The starting design was a 68-residue minibinder directed at a bacterial YdhG-like domain-containing protein.

Target sequence: MTQYKADDLLNAMPDAVAELANRVRLTIMEHTPDCDEATIPAAKSIHYILQGPDYIPGPFLTLALTPRSIKLHFLYGDQLSDPDRLLEGFGGRQRIAAIQSVDDAQHPGLIGLIDQARKLRKR

Starting binder sequence: MTEIQKLIKQIDKVLEKGVENTDKEELKEIVKATAEVIGLHFVDPDEMSKEEKKLFLILYRQNLAENN

Co-folded model of the target and the binder:
């Protein structure tokens, strides 16, 4: 069975997108050290998955890439407090944060949203 | 039965039968509907490997169930 890593996707992206996506990956993994990362290169996406007895298992964040853009999807984002107005969304539960800079990738508001998103999935 | 519940049942049938044993147009419709509910860009499953198709359906079935 072939398993894909984030580098399998990012090595095919423009350097600027790859570098910024790696900054977002670092932020996510530093604040959710107990999640798994799964990549679907054909879908240009990197998925963050909570597992183990402390969590309702499954994906909670998706990093979606194009050659020009980086969007972090909060799959249960409708339930998050967003005082810095970083989230956008259309219907349903999903909300999206557009990441356009290193400052966006490290924004305290984004970190707060990630922490809330993880806590939503705790048993 | 909601449209999302119907989609979940379609996904479960595909996962039980196998993505390789599912009609291509049926699978395309399932992936498209799932991507639209989740808010992801549609990617034709013919462009995905067997493993990518399976992973996509497994990962997003749970999200669909929680949007019910």
């Amino acid at each position: 069975m072939t398993q894909y890593k984030a580098d399998d996707l990012l090595n095919a992206m423009p350097d600027a997108v790859a570098e910024l996506a790696n900054r977002v990956r670092l932020t996510i993994m530093e604040h959710t050290p107990d999640c798994d990362e799964a990549t679907i290169p054909a879908a240009k996406s990197i998925h963050y998955i909570l597992q183990g007895p402390d969590y309702i298992p499954g994906p909670f964040l998706t990093l979606a890439l194009t050659p020009r853009s980086i969007k972090l999807h909060f799959l249960y984002g409708d339930q998050l407090s967003d005082p810095d107005r970083l989230l956008e969304g259309f219907g349903g539960r999903q909300r999206i944060a557009a990441i356009q800079s290193v400052d966006d990738a490290q924004h305290p508001g984004l970190i707060g949203l990630i922490d809330q998103a993880r806590k939503l999935r705790k048993r | 039965m909601t449209e999302i519940q119907k989609l979940i049942k379609q996904i479960d049938k595909v996962l039980e039968k196998g993505v390789e044993n599912t009609d291509k147009e049926e699978l395309k419709e399932i992936v498209k509907a799932t991507a639209e509910v989740i808010g992801l860009h549609f990617v034709d499953p013919d462009e995905m490997s067997k493993e990518e198709k399976k992973l996509f359906l497994i990962l997003y079935r749970q999200n669909l169930a929680e949007n019910n």

The binder sat on the target mainly through its third helix. There, its E52 and L55 lay against the target's I40, its L59 and Y60 met the strand residue H47, and its E66 reached Y76, R93 and R121. The binder's second helix and the following loop added contacts with the target's Q94 and A43. All structures and binding outcomes described here were computed, and none was measured.

## Step 1: position 55

In terms of predicted binding, L to V at position 55 made the binder inferior to the starting design. L55, in the third helix, had packed against the target's I40, and the variant could not be placed on the target with confidence. Valine is shorter and may have fallen short of that hydrophobic partner.

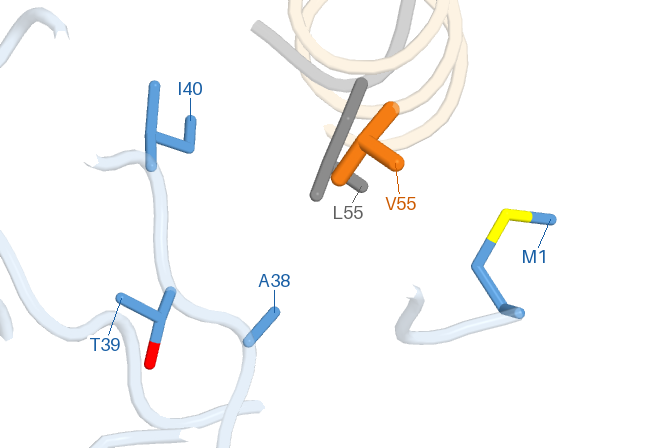
L to V at position 55 near the target's M1, A38, T39 and I40, with the old side chain gray, the new one orange and target residues blue. These views use one predicted model apiece and draw its polar contacts as dashes; the text counts only contacts that most of the models share.

## Step 2: position 52

With E to A at position 52, the binder was predicted to hold the target more loosely. This third-helix glutamate had rested against the target's Y4, I40, P41 and A42 and hydrogen-bonded to the A42 backbone. Alanine offers little packing surface and no side-chain hydrogen bond, which may be why no reliable pose emerged.

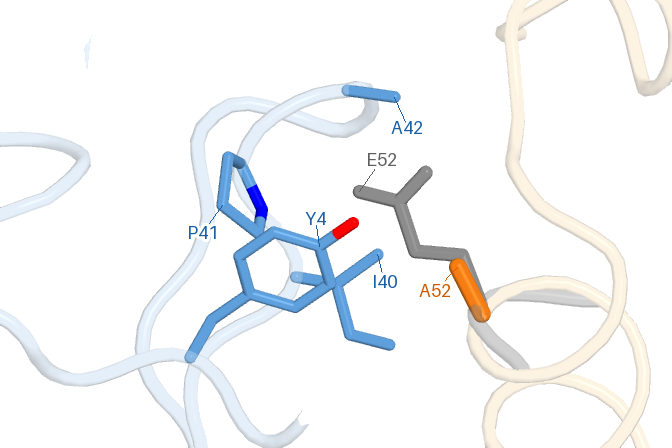
E to A at position 52, overlaid on the earlier pose, with the target's Y4, I40, P41 and A42.

## Step 3: position 51

Relative to the starting design, E to Q at position 51 seemed to leave predicted complex formation unaffected. E51, in the third helix, had packed on the target's M1, whereas glutamine only grazed T2 and Y4. The binder's E66 also lost its hydrogen bond to the target's Y76. Neither contact appeared essential, and the substitution was not kept.

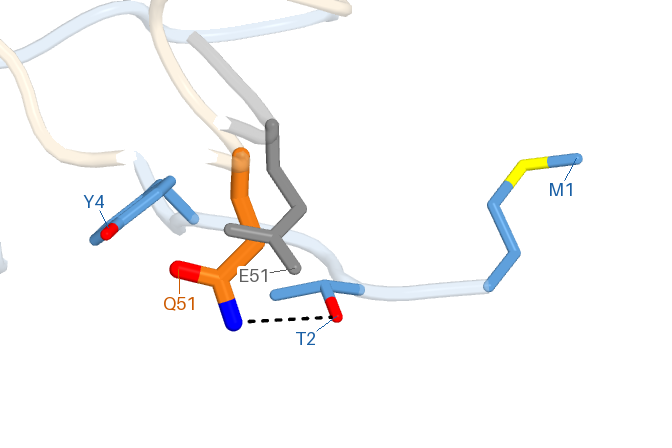
E to Q at position 51, with the target's M1, T2 and Y4.

## Step 4: position 38

The takeaway for I to T at position 38 was that predicted binding deteriorated. I38, in the second helix, had hydrogen-bonded to the target's Q94 through its backbone, and the variant had no dependable pose. Threonine has the same backbone, so that contact does not explain the loss. A smaller, polar side chain may have unsettled the binder's own packing.

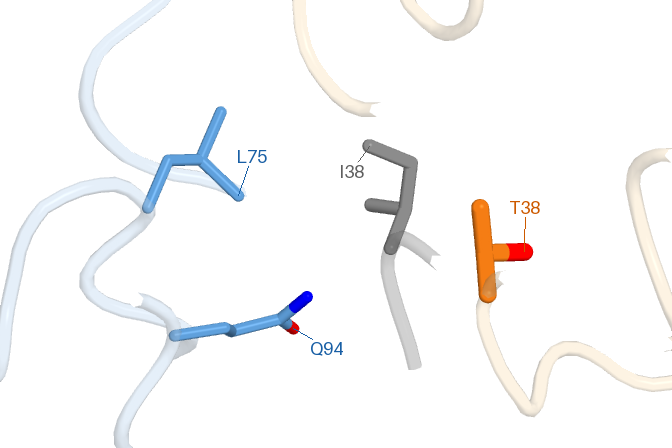
I to T at position 38, with the target's L75 and Q94.

## Step 5: position 59

Between the starting design and the variant with L to Q at position 59, the better predicted binder was the starting design. The binder's L59, midway along the third helix, had packed on the target's H47, I49 and P59. The variant's placement was uncertain, perhaps because a flexible, polar amide fitted this largely nonpolar patch poorly.

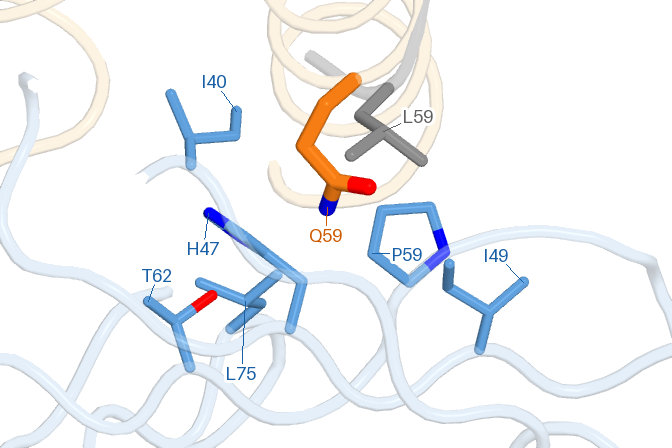
L to Q at position 59, overlaid on the earlier pose, with target residues including H47, I49 and P59.

## Step 6: position 43

For V to I at position 43, the computed verdict was a greatly improved binder. This loop valine had packed on the target's A43, yet the larger isoleucine only brushed it. The new contacts came from next door, where the binder's F42 now packed on the target's S45, A64 and H73. The extra carbon may have shifted the loop and seated the aromatic ring on those strands. This variant became the best design so far.

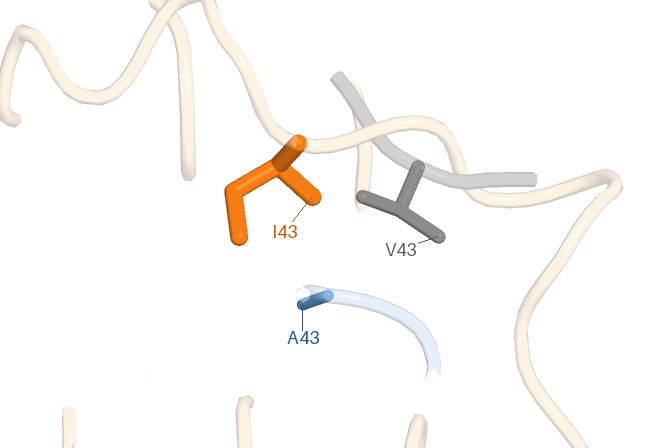
V to I at position 43, with the old binder overlaid on the new pose beside the target's A43.

## Step 7: position 59

L to R at position 59 made the binder far inferior, by prediction, to the best design so far. The leucine had been lying against the target's H47 and I49, and with arginine no trustworthy pose was found. A long, charged side chain would be costly to bury on that surface.

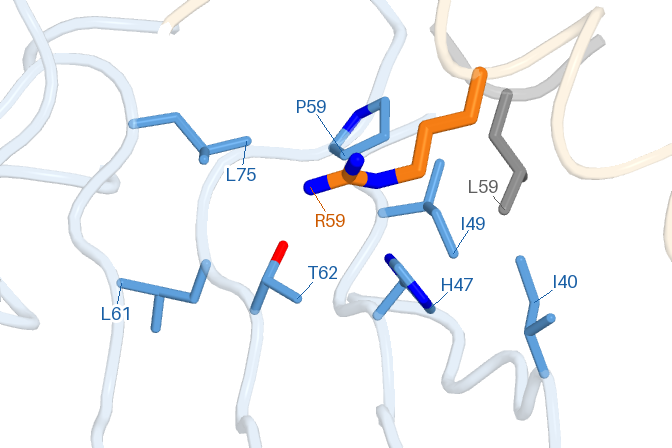
L to R at position 59, overlaid on the earlier pose, with target residues including I40, H47 and I49.

## Step 8: position 59

Once L to M at position 59 was introduced, the binder was expected to bind much more loosely. Leucine's packing on the target's H47 and I49 gave way to an unresolved placement. Methionine is hydrophobic and similar in size, so nonpolar character alone was evidently not enough. The site probably favored leucine's compact, branched shape.

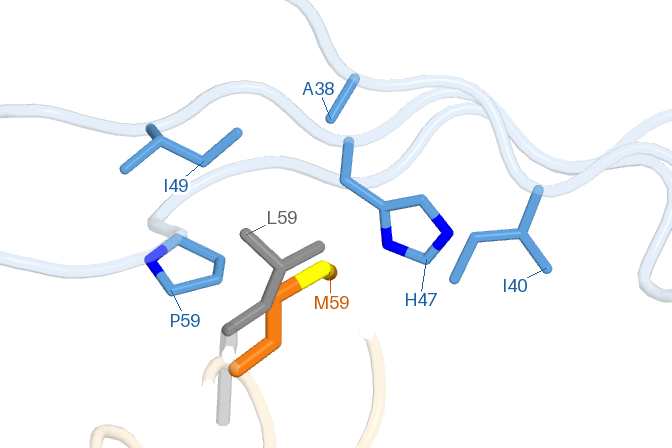
L to M at position 59, overlaid on the earlier pose, with target residues including H47, I49 and P59.

## Step 9: position 52

Relative to the best design so far, E to A at position 52 strongly disfavored complex formation in the model. In this background, E52 had packed on the target's I40, P41 and A42 and kept its hydrogen bond to the A42 backbone. Alanine again left no convincing pose, suggesting that the new loop contacts could not stand in for the glutamate.

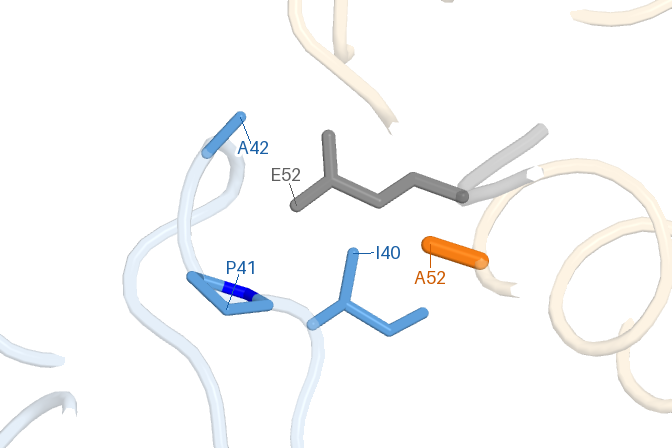
E to A at position 52, overlaid on the earlier pose, with the target's I40, P41 and A42.

## Step 10: position 67

With N to Q at position 67, predicted binding deteriorated sharply. N67, at the end of the third helix, had been hydrogen-bonded to the target's R93, and the variant could not be positioned reliably. Glutamine carries the same amide one carbon farther out, which may have spoiled the geometry, although that hardly accounts for so large a loss.

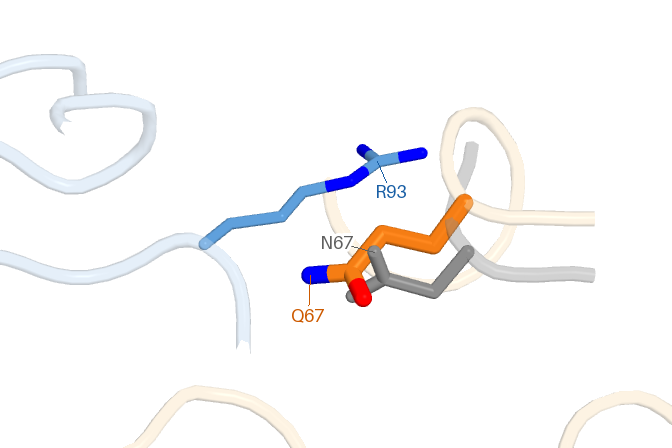
N to Q at position 67, overlaid on the earlier pose, with the target's R93.

## Step 11: position 35

Of the best design so far and the variant with A to I at position 35, the better predicted binder was the variant. Neither residue at this second-helix position made steady contact with the target. Elsewhere, the binder's I43 gained packing on the target's A43, L55 on Y4, and L59 on A38. The bulkier side chain may have acted indirectly, by adjusting how the binder's helices sat together. The substitution was carried forward alongside I43.

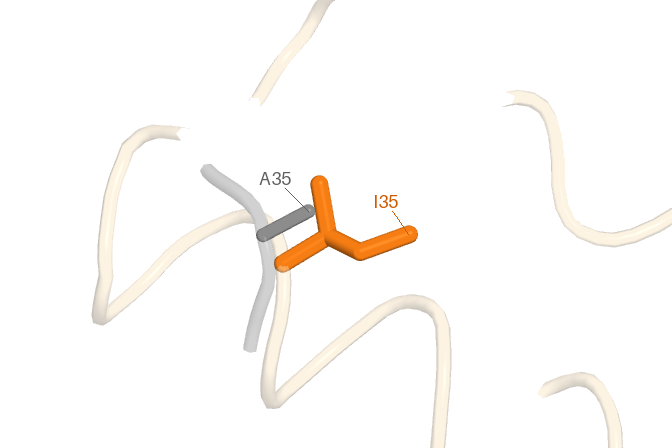
A to I at position 35, with no target residue close enough to be drawn.

## Step 12: position 66

The computed verdict on E to D at position 66 was an equivalent binder. By now E66, late in the third helix, was packing on the target's I56. Aspartate instead hydrogen-bonded to Y76, formed a salt bridge with R121 and bonded to R93 through its own backbone, while the binder's Q62 lost contact with the target's G58. The polar gains may have only offset the lost packing, and glutamate stayed.

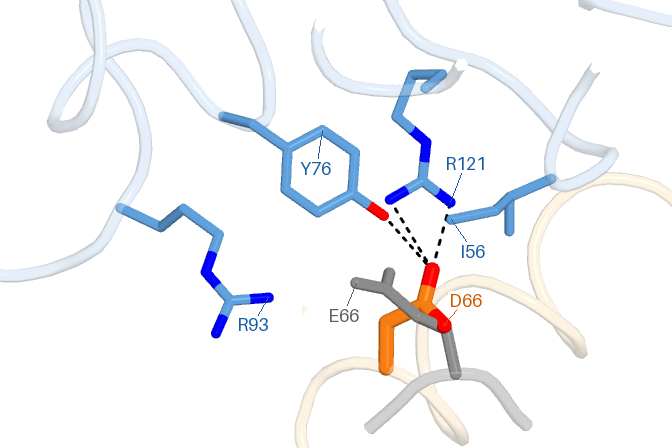
E to D at position 66, with the target's I56, Y76, R93 and R121.

## Step 13: position 55

In predicted binding, L to I at position 55 put the binder on par with the best design so far. Leucine had packed on the target's M1, Y4 and I40. Isoleucine kept Y4 and I40, and the binder's L40 picked up the target's L75. Since both residues are branched near the backbone, isoleucine's extra length may explain why it was tolerated when valine, in the starting design, was not. Leucine was retained.

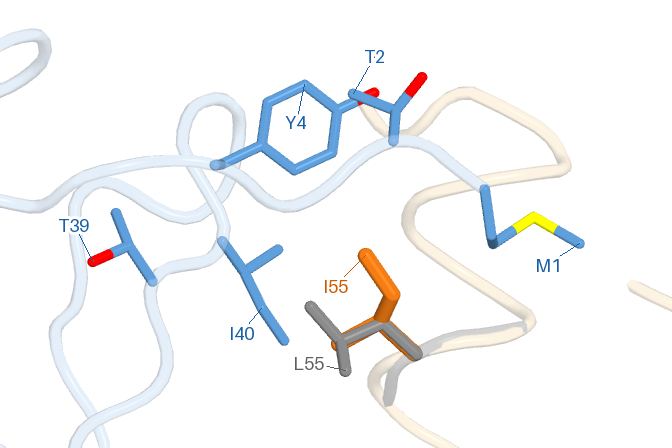
L to I at position 55, with target residues including M1, Y4 and I40.

## Step 14: position 42

With F to A at position 42, the binder was modelled to bind more loosely. The loop's phenylalanine had covered the target's S45, A64 and H73, while alanine scarcely reached A64 and H73. The binder's M48 gained packing on the target's A43, but Q62 lost its packing on P57 and G58, and E66 on I56. The ring thus seemed to help seat the third helix too.

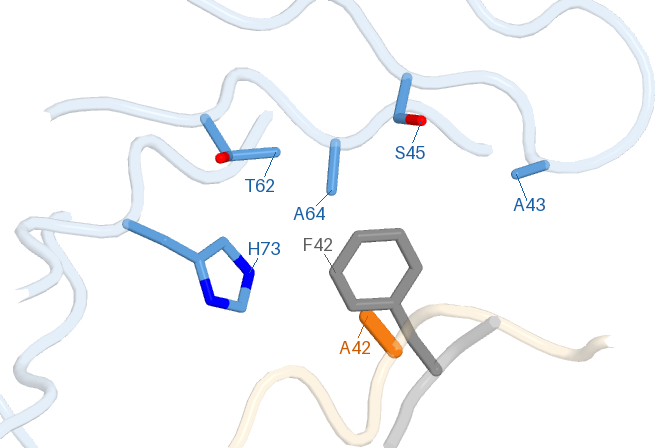
F to A at position 42, with target residues including S45, A64 and H73.

## Step 15: position 66

E to R at position 66 appeared to leave predicted complex formation as it was. Arginine kept the glutamate's packing on the target's I56, added Y76 and hydrogen-bonded to the L120 backbone, but brought its positive charge near R121. The binder's N63 switched its hydrogen bond from the target's Y76 to R121, and its L40 met L75. With either charge tolerated, charge seemed to matter little here. The substitution was not adopted.

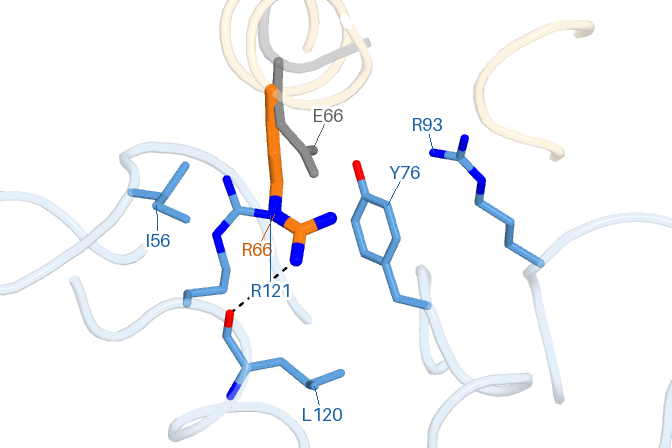
E to R at position 66, with target residues including I56, Y76, L120 and R121.

## Step 16: position 52

The takeaway for E to W at position 52 was a steep fall in predicted binding. Tryptophan packed on the target's Y4, I40, P41 and A42, as glutamate had, but lacked the hydrogen bond to the A42 backbone. The binder's L40 gained the target's H73 and L75, while L55 lost Y4, L59 lost A38 and Q62 lost G58. Bulk apparently could not replace the hydrogen bond and may have nudged the helix aside.

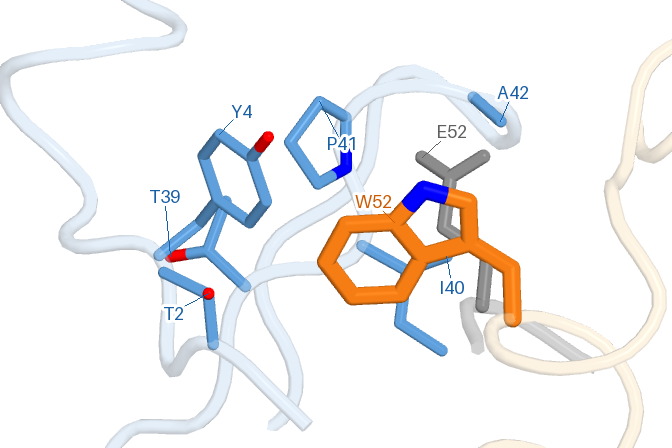
E to W at position 52, with target residues including Y4, I40, P41 and A42.

## Step 17: position 52

Between the best design so far and the variant with E to D at position 52, prediction favored the former by a wide margin. Aspartate kept the charge but packed only on the target's I40, giving up Y4, P41, A42 and the backbone hydrogen bond. The binder's L55 also lost the target's Y4, Q62 lost G58 and E66 lost I56. The shorter side chain probably could not deliver its carboxylate to A42.

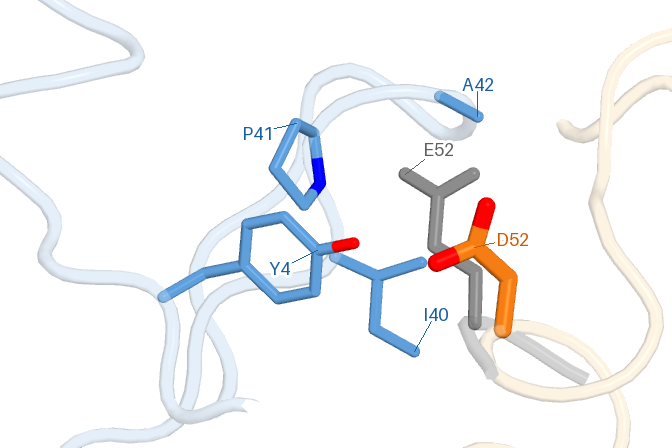
E to D at position 52, with the target's Y4, I40, P41 and A42.

## Step 18: position 59

For L to Q at position 59, the computed verdict was an impaired binder. Leucine had spanned the target's A38, H47 and I49, whereas glutamine held only I49. The binder's E51 gained the target's T2, but L55 lost I40, Q62 lost G58 and E66 lost I56. As with arginine and methionine, an unbranched stem seemed a poor replacement for leucine's shape.

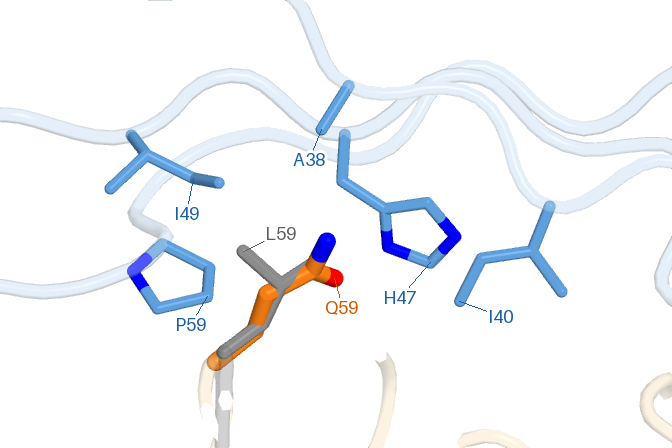
L to Q at position 59, with target residues including A38, H47 and I49.

## The resulting design

The best design overall came from step 11 and combined V to I at position 43 with A to I at position 35. It was predicted to bind far better than the starting design, with a confidently modelled interface.

Final binder sequence: MTEIQKLIKQIDKVLEKGVENTDKEELKEIVKATIEVIGLHFIDPDEMSKEEKKLFLILYRQNLAENN

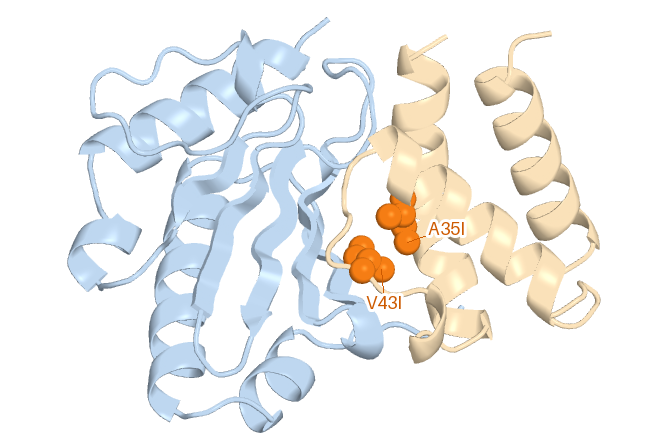
The whole final complex, with the target pale blue, the binder pale orange and the side chains that differ from the start as orange spheres.

## What the predictions favor

The predictions favored a binder whose third helix carried closely fitted side chains. Position 52 needed glutamate, long enough to pack along the target's Y4 and I40 to A42 and to hydrogen-bond to the A42 backbone. Position 59 needed leucine against A38, H47 and I49, and position 55 took leucine or isoleucine against Y4 and I40. Asparagine was preferred at position 67, facing R93. The binder's Y60, Q62 and N63 also hydrogen-bonded to the target in the final model, but were never varied.

Outside that helix, the predictions favored phenylalanine at position 42 on the target's S45, A64 and H73, and isoleucine at positions 43 and 35, both of which seemed to help mainly by positioning other residues. Positions 51 and 66 tolerated the changes of charge that were tried, without predicted gain.

The substitutions to avoid were alanine, aspartate or tryptophan at 52, glutamine, arginine or methionine at 59, valine at 55, alanine at 42, threonine at 38 and glutamine at 67. At the sensitive positions, matching charge or hydrophobicity was not enough, and the predictions appeared to reward side-chain length and shape as well.